# Reading a nanobody interface with the bleomycin resistance protein

The target is the bacterial bleomycin resistance protein: MSETSDLIALRAAIPVIRIFDEAKALEFYVDYLGFTVDWSHRFEADLPIYLQVSRAGCLLHLSGHHGDATPGSTSFVPVADAAALHRELAAKAYPHLRPGLDEMPWGLQITVTDPFGNRLRFCEQRSAEASDADAG

The starting nanobody, numbered sequentially rather than by an antibody scheme, is: EVQLVESGGGVVQPGGSLRLSCAASGFTFYFSIMAWYRQAAGIERELIASILTTGGTDYVDSVKGRFTISRDNSENTMYLQMNSLRAEDTGLYYCARKDNGVIPRDYWGQGTLVTVSS

All structures and binding effects described here are computed predictions, not measurements.

## 1. Tyr30 and Asn100

The first mutant changes the nanobody's tyrosine 30 to serine and asparagine 100 to serine, and is predicted to strengthen binding. In CDR1, Ser30 only grazes the target's Leu26, which the tyrosine rested against. In CDR3, Ser100 gives up packing against target Gly34 and Arg55 but keeps a hydrogen bond to the Gly34 backbone. It adds bonds to target Thr36 and the Ala56 backbone, while the nanobody's Asp99 loses its bond to Thr36.

The new bonds may outweigh the losses, though neither mutation is tested alone. This mutant becomes the reference, the best design so far, on which new mutants are built and judged.

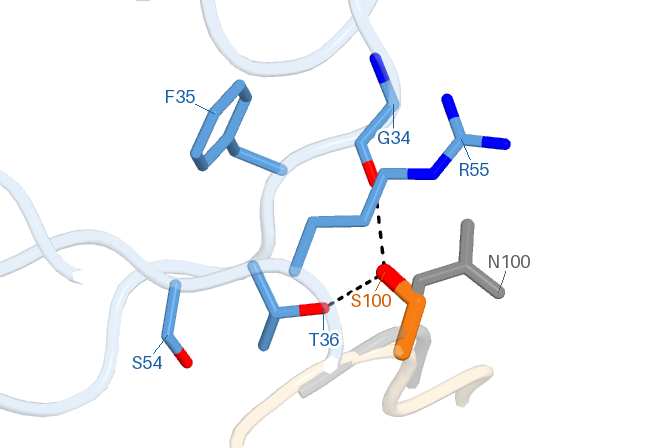
Asparagine 100 to serine near target Gly34, Thr36 and Arg55, with the old side chain gray, the new one orange and target residues blue. Each close-up shows one of several predicted models, with close polar atoms joined by dashes; the text goes by what most predictions agree on, which may be fewer bonds.

## 2. Phe31 and Asp99

Changing phenylalanine 31 to arginine and aspartate 99 to glutamate is predicted to weaken binding sharply. In the reference, Phe31 nestles among target Leu26, Val37, Ser40 and Ile49, while Asp99 just brushes Thr36. The mutant has no reliable modelled pose, but that largely hydrophobic patch probably suits a charged arginine poorly.

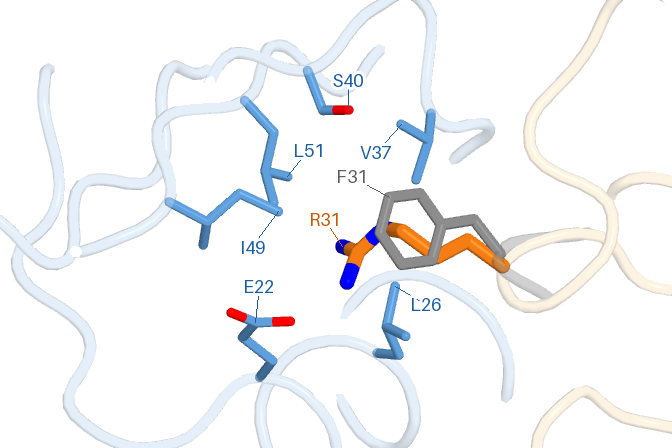
Phenylalanine 31 to arginine, overlaid on the reference pose, with target Leu26, Val37, Ser40 and Ile49.

## 3. Thr53 and Val102

Threonine 53 to serine with valine 102 to glutamate is predicted to weaken binding. In CDR2, Ser53 preserves the hydrogen bonds to target Asp31 but, lacking threonine's methyl group, no longer packs against Val30 and Asp31. In CDR3, Glu102 presses on target Leu59, which valine hardly reached. The cost could come from lost packing, from a charge beside leucine, or both.

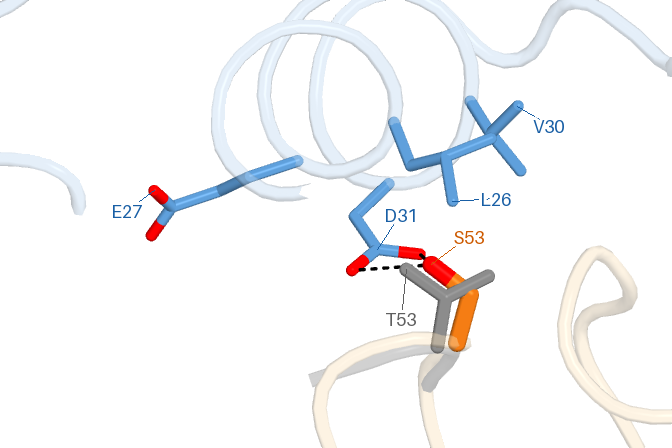
Threonine 53 to serine beside target Val30 and Asp31.

## 4. Thr28, Arg97 and Gly101

This mutant combines threonine 28 to arginine, arginine 97 to isoleucine and glycine 101 to arginine. Predicted binding is far weaker, with no trustworthy pose. In the reference, Thr28 skims target Ser40, and Arg97 skims Thr36 and Val37. Gly101 forms a backbone-to-backbone hydrogen bond with target Ala56, a close approach that a bulky side chain might obstruct.

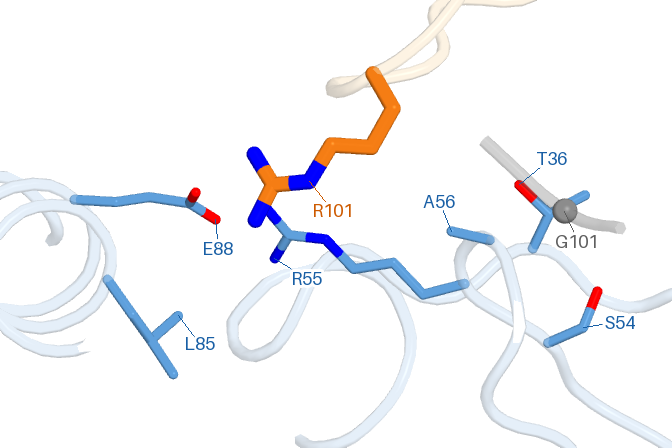
Glycine 101 to arginine, placed on the reference pose near target Ser54, Arg55 and Ala56.

## 5. Phe31 and Leu52

Phenylalanine 31 to proline plus leucine 52 to isoleucine is predicted to weaken binding greatly. The new contacts are uncertain, but proline removes the aromatic ring from the target's hydrophobic patch and constrains the CDR1 backbone. Isoleucine branches closer to the backbone than leucine, and may not reproduce its fit against target Asp31.

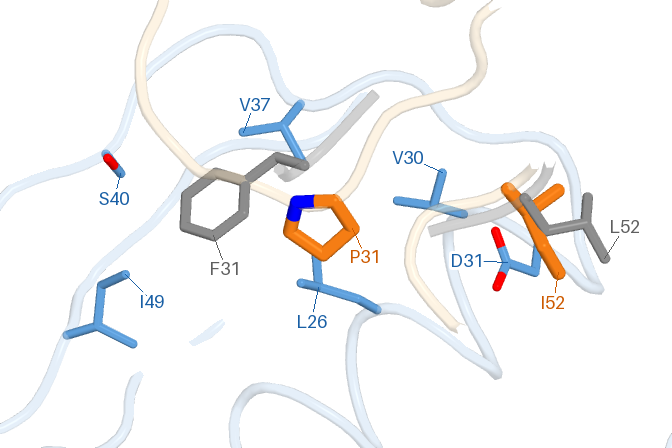
Phenylalanine 31 to proline and leucine 52 to isoleucine, superimposed on the reference pose, with target Leu26, Asp31 and Val37.

## 6. Thr54 and Gly101

Mutating threonine 54 to leucine and glycine 101 to leucine weakens predicted binding by a wide margin, leaving no dependable pose. The reference's Thr54 lies against target Glu27 and hydrogen-bonds to Asp31 through both backbone and side chain. Leucine has no hydroxyl to offer there, and at position 101 it might crowd the backbone pairing with target Ala56.

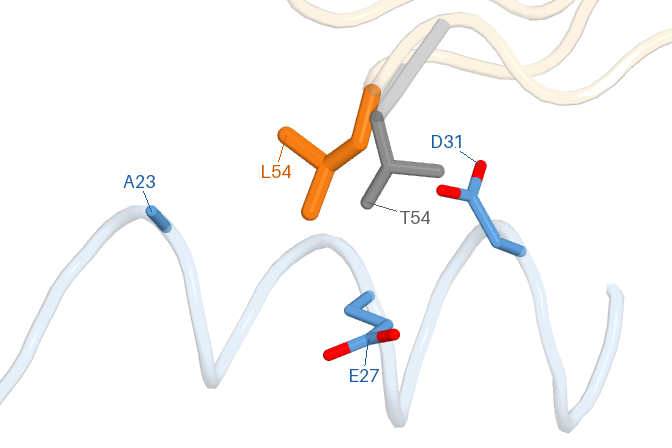
Threonine 54 to leucine beside target Ala23, Glu27 and Asp31.

## 7. Asp99 and Pro104

Aspartate 99 to tyrosine and proline 104 to valine together are predicted to weaken binding severely. Asp99 had only slight contact with target Thr36, and Pro104 leaned on target Ala56. The mutant cannot be placed with confidence, and those modest contacts hardly explain so large a drop. A change in the shape of CDR3 is one possibility.

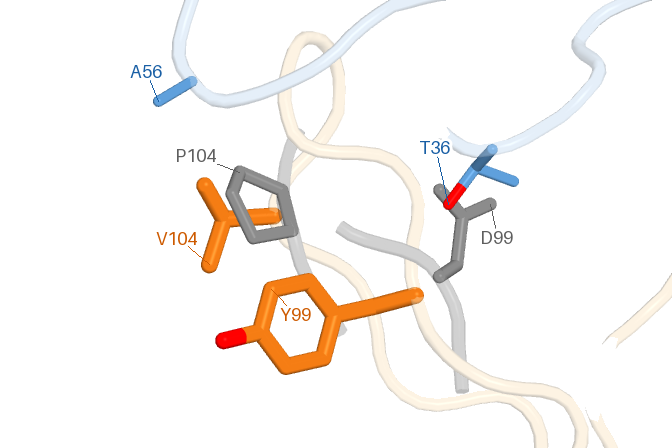
Aspartate 99 to tyrosine and proline 104 to valine, with target Thr36 and Ala56.

## 8. Asp99 and Ser100

With aspartate 99 to glutamate and serine 100 to isoleucine, binding is predicted to be much weaker. Ser100 ties the reference to target Gly34, Thr36 and Ala56 through hydrogen bonds. No convincing pose emerges, but swapping its hydroxyl for a branched hydrocarbon could disrupt that network. The longer Glu99 may also contribute.

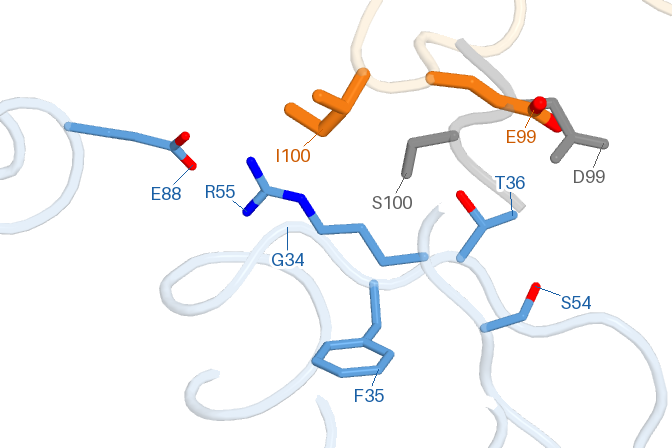
Serine 100 to isoleucine and aspartate 99 to glutamate near target Gly34, Thr36 and Arg55.

## 9. Phe31 and Leu52

Phenylalanine 31 to valine, paired with leucine 52 to lysine, is predicted to weaken binding drastically, and the pose is unresolved. Valine is hydrophobic but may be too short to span the target patch between Leu26 and Ile49. Lysine could in principle pair with target Asp31, yet any such attraction fails to rescue this combination.

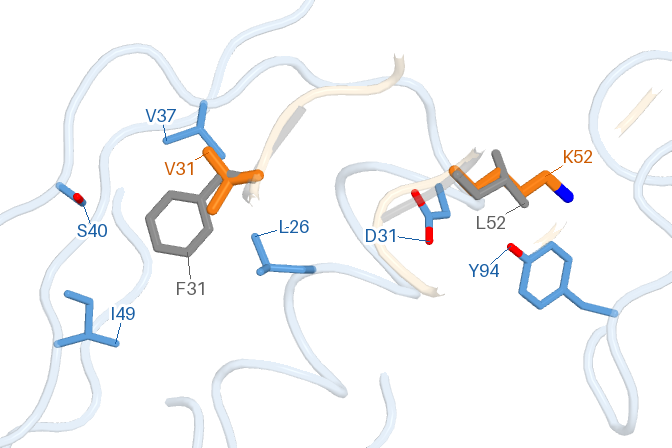
Phenylalanine 31 to valine and leucine 52 to lysine, with target Leu26, Asp31, Val37 and Ile49.

## 10. Leu52 and Asp99

Changing leucine 52 to methionine and aspartate 99 to lysine brings a large predicted loss of binding. Methionine is a more flexible neighbor for target Asp31, and lysine reverses the charge beside target Thr36. Without a credible structure for the mutant, the contacts cannot say which matters more.

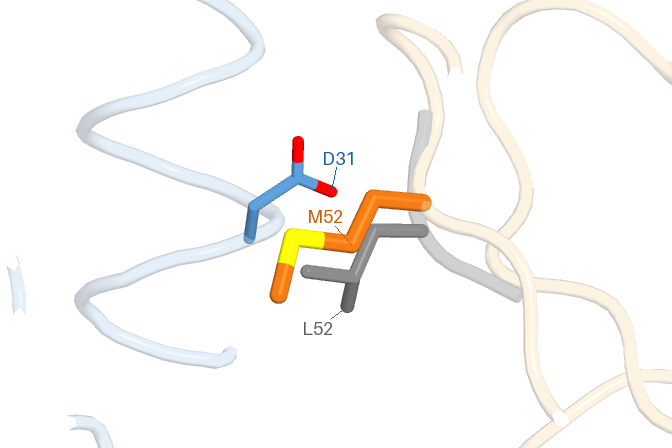
Leucine 52 to methionine next to target Asp31.

## 11. Ser30, Ser100 and Val102

Serine 30 to tyrosine, serine 100 to asparagine and valine 102 to leucine are together predicted to strengthen binding. Tyr30 again rests on target Leu26. Asn100 loses serine's side-chain bond to target Thr36 but keeps the bonds involving backbone atoms. Where valine only brushed the target, Leu102 fits against Asp38, Ser54 and Leu59, and its backbone hydrogen-bonds to Ser54.

This mutant becomes the reference. It differs from the starting nanobody only at position 102, so leucine accounts for the gain over that design, probably through its longer reach.

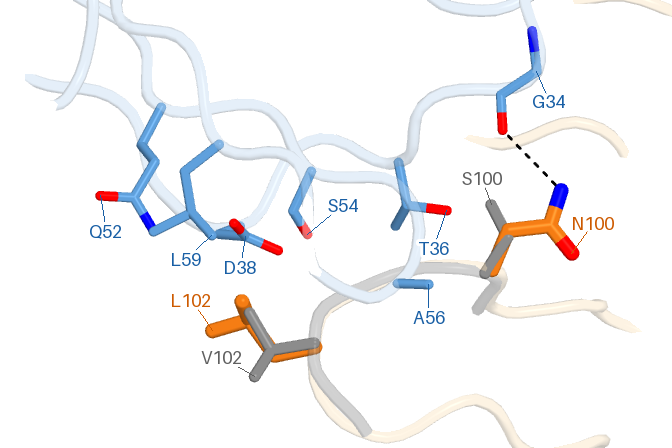
Serine 100 to asparagine and valine 102 to leucine, with target Gly34, Thr36, Asp38, Ser54 and Leu59.

## 12. Tyr30 and Thr53

Tyrosine 30 to serine with threonine 53 to glycine is predicted to weaken binding steeply, with no reliable placement on the target. Serine removes the ring that met target Leu26, but was tolerated in mutant 1. Suspicion therefore leans toward glycine, which has no side chain to cover target Val30 or bond to Asp31.

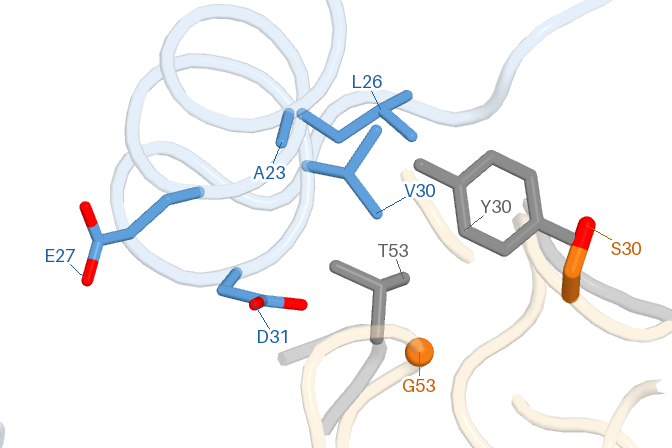
Threonine 53 to glycine and tyrosine 30 to serine, overlaid on the reference pose beside target Leu26, Val30 and Asp31.

## 13. Tyr30 and Asp99

After tyrosine 30 to phenylalanine and aspartate 99 to histidine, predicted binding is far weaker and the pose uncertain. Phenylalanine keeps a ring that could lie on target Leu26, making histidine the likelier cause. Asp99's faint contact with target Thr36 does not explain this, so it may instead support its own loop.

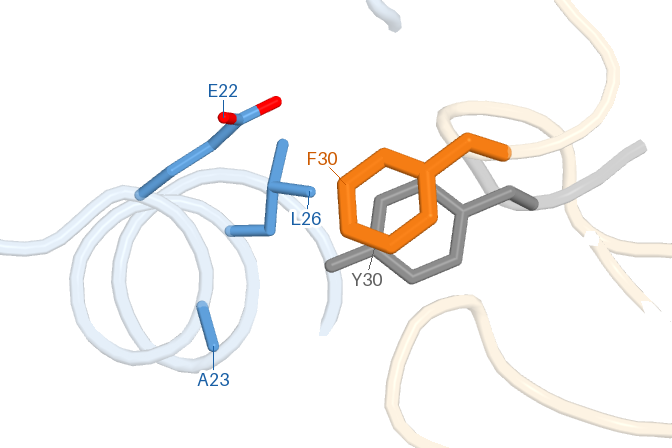
Tyrosine 30 to phenylalanine near target Glu22, Ala23 and Leu26.

## 14. Tyr30 and Leu102

Changing tyrosine 30 to arginine and leucine 102 to isoleucine is predicted to strengthen binding. Arg30 trades packing against target Leu26 for a salt bridge with Glu22, although it also approaches the target's positively charged Arg42. Ile102 retains the backbone bond to target Ser54 but loses leucine's packing. The salt bridge plausibly outweighs these costs, though its effect is not isolated. Both mutations pass into the new reference.

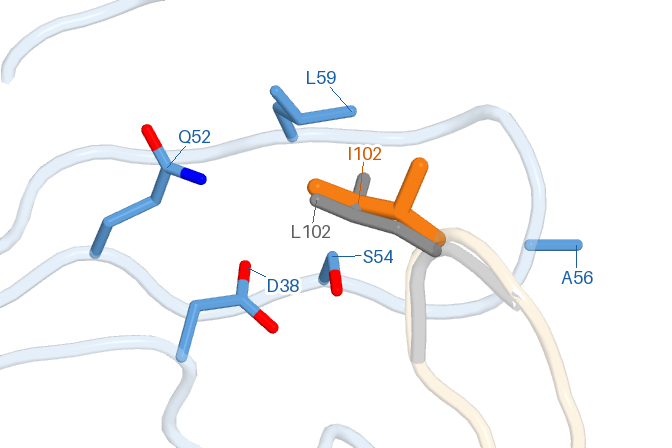
Leucine 102 to isoleucine among target Asp38, Ser54 and Leu59.

## 15. Leu52, Thr53 and Ile102

Leucine 52 to histidine, threonine 53 to proline and isoleucine 102 to leucine are predicted to weaken binding greatly, and yield no clear pose. Leu102 was accommodated earlier, which points toward the CDR2 mutations. Both replace residues that touch target Asp31, and proline has neither a hydroxyl nor a backbone NH to donate to it.

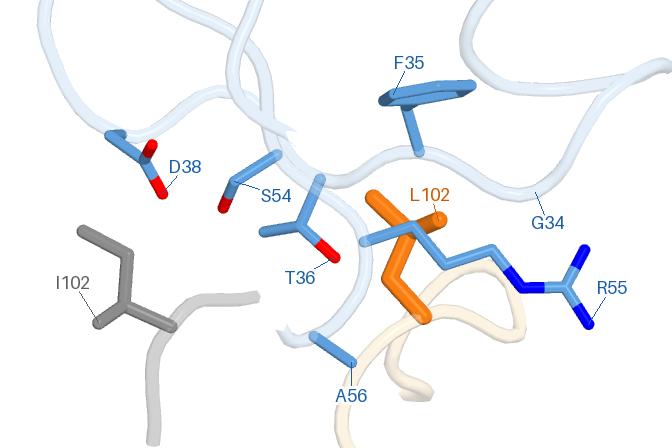
Isoleucine 102 to leucine, placed on the reference pose near target Asp38, Ser54 and Ala56.

## 16. Arg30, Ile33 and Gly101

Combining arginine 30 to tyrosine, isoleucine 33 to threonine and glycine 101 to phenylalanine is predicted to weaken binding sharply. Tyrosine cannot form the salt bridge to target Glu22, threonine offers target Val30 less hydrophobic surface, and phenylalanine may block the approach to target Ala56. With no dependable pose, any of these could contribute.

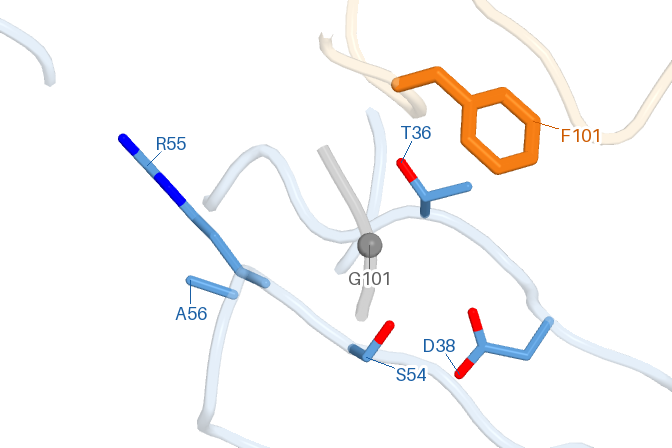
Glycine 101 to phenylalanine, superimposed on the reference pose beside target Ser54, Arg55 and Ala56.

## What this target wants from a binder

The best design overall is mutant 14: EVQLVESGGGVVQPGGSLRLSCAASGFTFRFSIMAWYRQAAGIERELIASILTTGGTDYVDSVKGRFTISRDNSENTMYLQMNSLRAEDTGLYYCARKDNGIIPRDYWGQGTLVTVSS

It differs from the start by tyrosine 30 to arginine and valine 102 to isoleucine. It is predicted to bind far more strongly, though confidence in its modelled interface is moderate.

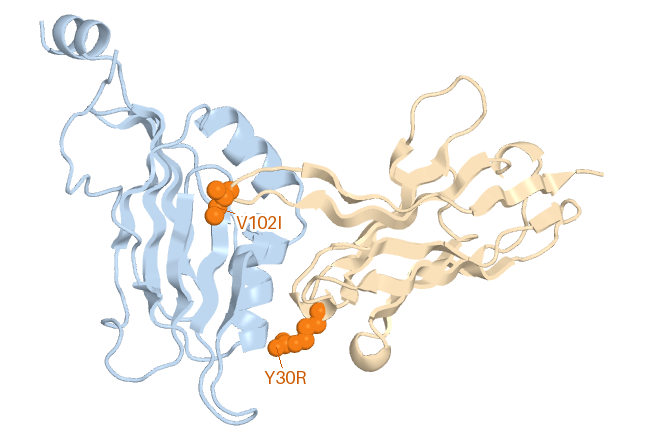
The final complex, with the target pale blue, the nanobody pale orange and side chains that differ from the start as orange spheres.

In CDR1, the predictions favor arginine at 30 opposite target Glu22, aromatic Phe31 against target Leu26, Val37 and Ser40, and hydrophobic Ile33 on target Val30. In CDR2, they favor Leu52 for packing and threonines at 53 and 54, which both pack against the target helix and hydrogen-bond to its Asp31.

In CDR3, they favor backbone hydrogen bonding to target Gly34, Thr36, Ser54 and Ala56. That goes with asparagine or serine at nanobody position 100, glycine at 101, and isoleucine or leucine at 102.

The predictions argue against removing the nanobody's ring at 31, stripping the hydroxyls from 53 and 54, adding bulk at 101, or replacing Leu52 or Asp99. Each of those changes came with other mutations, so these cautions rest on patterns across mutants.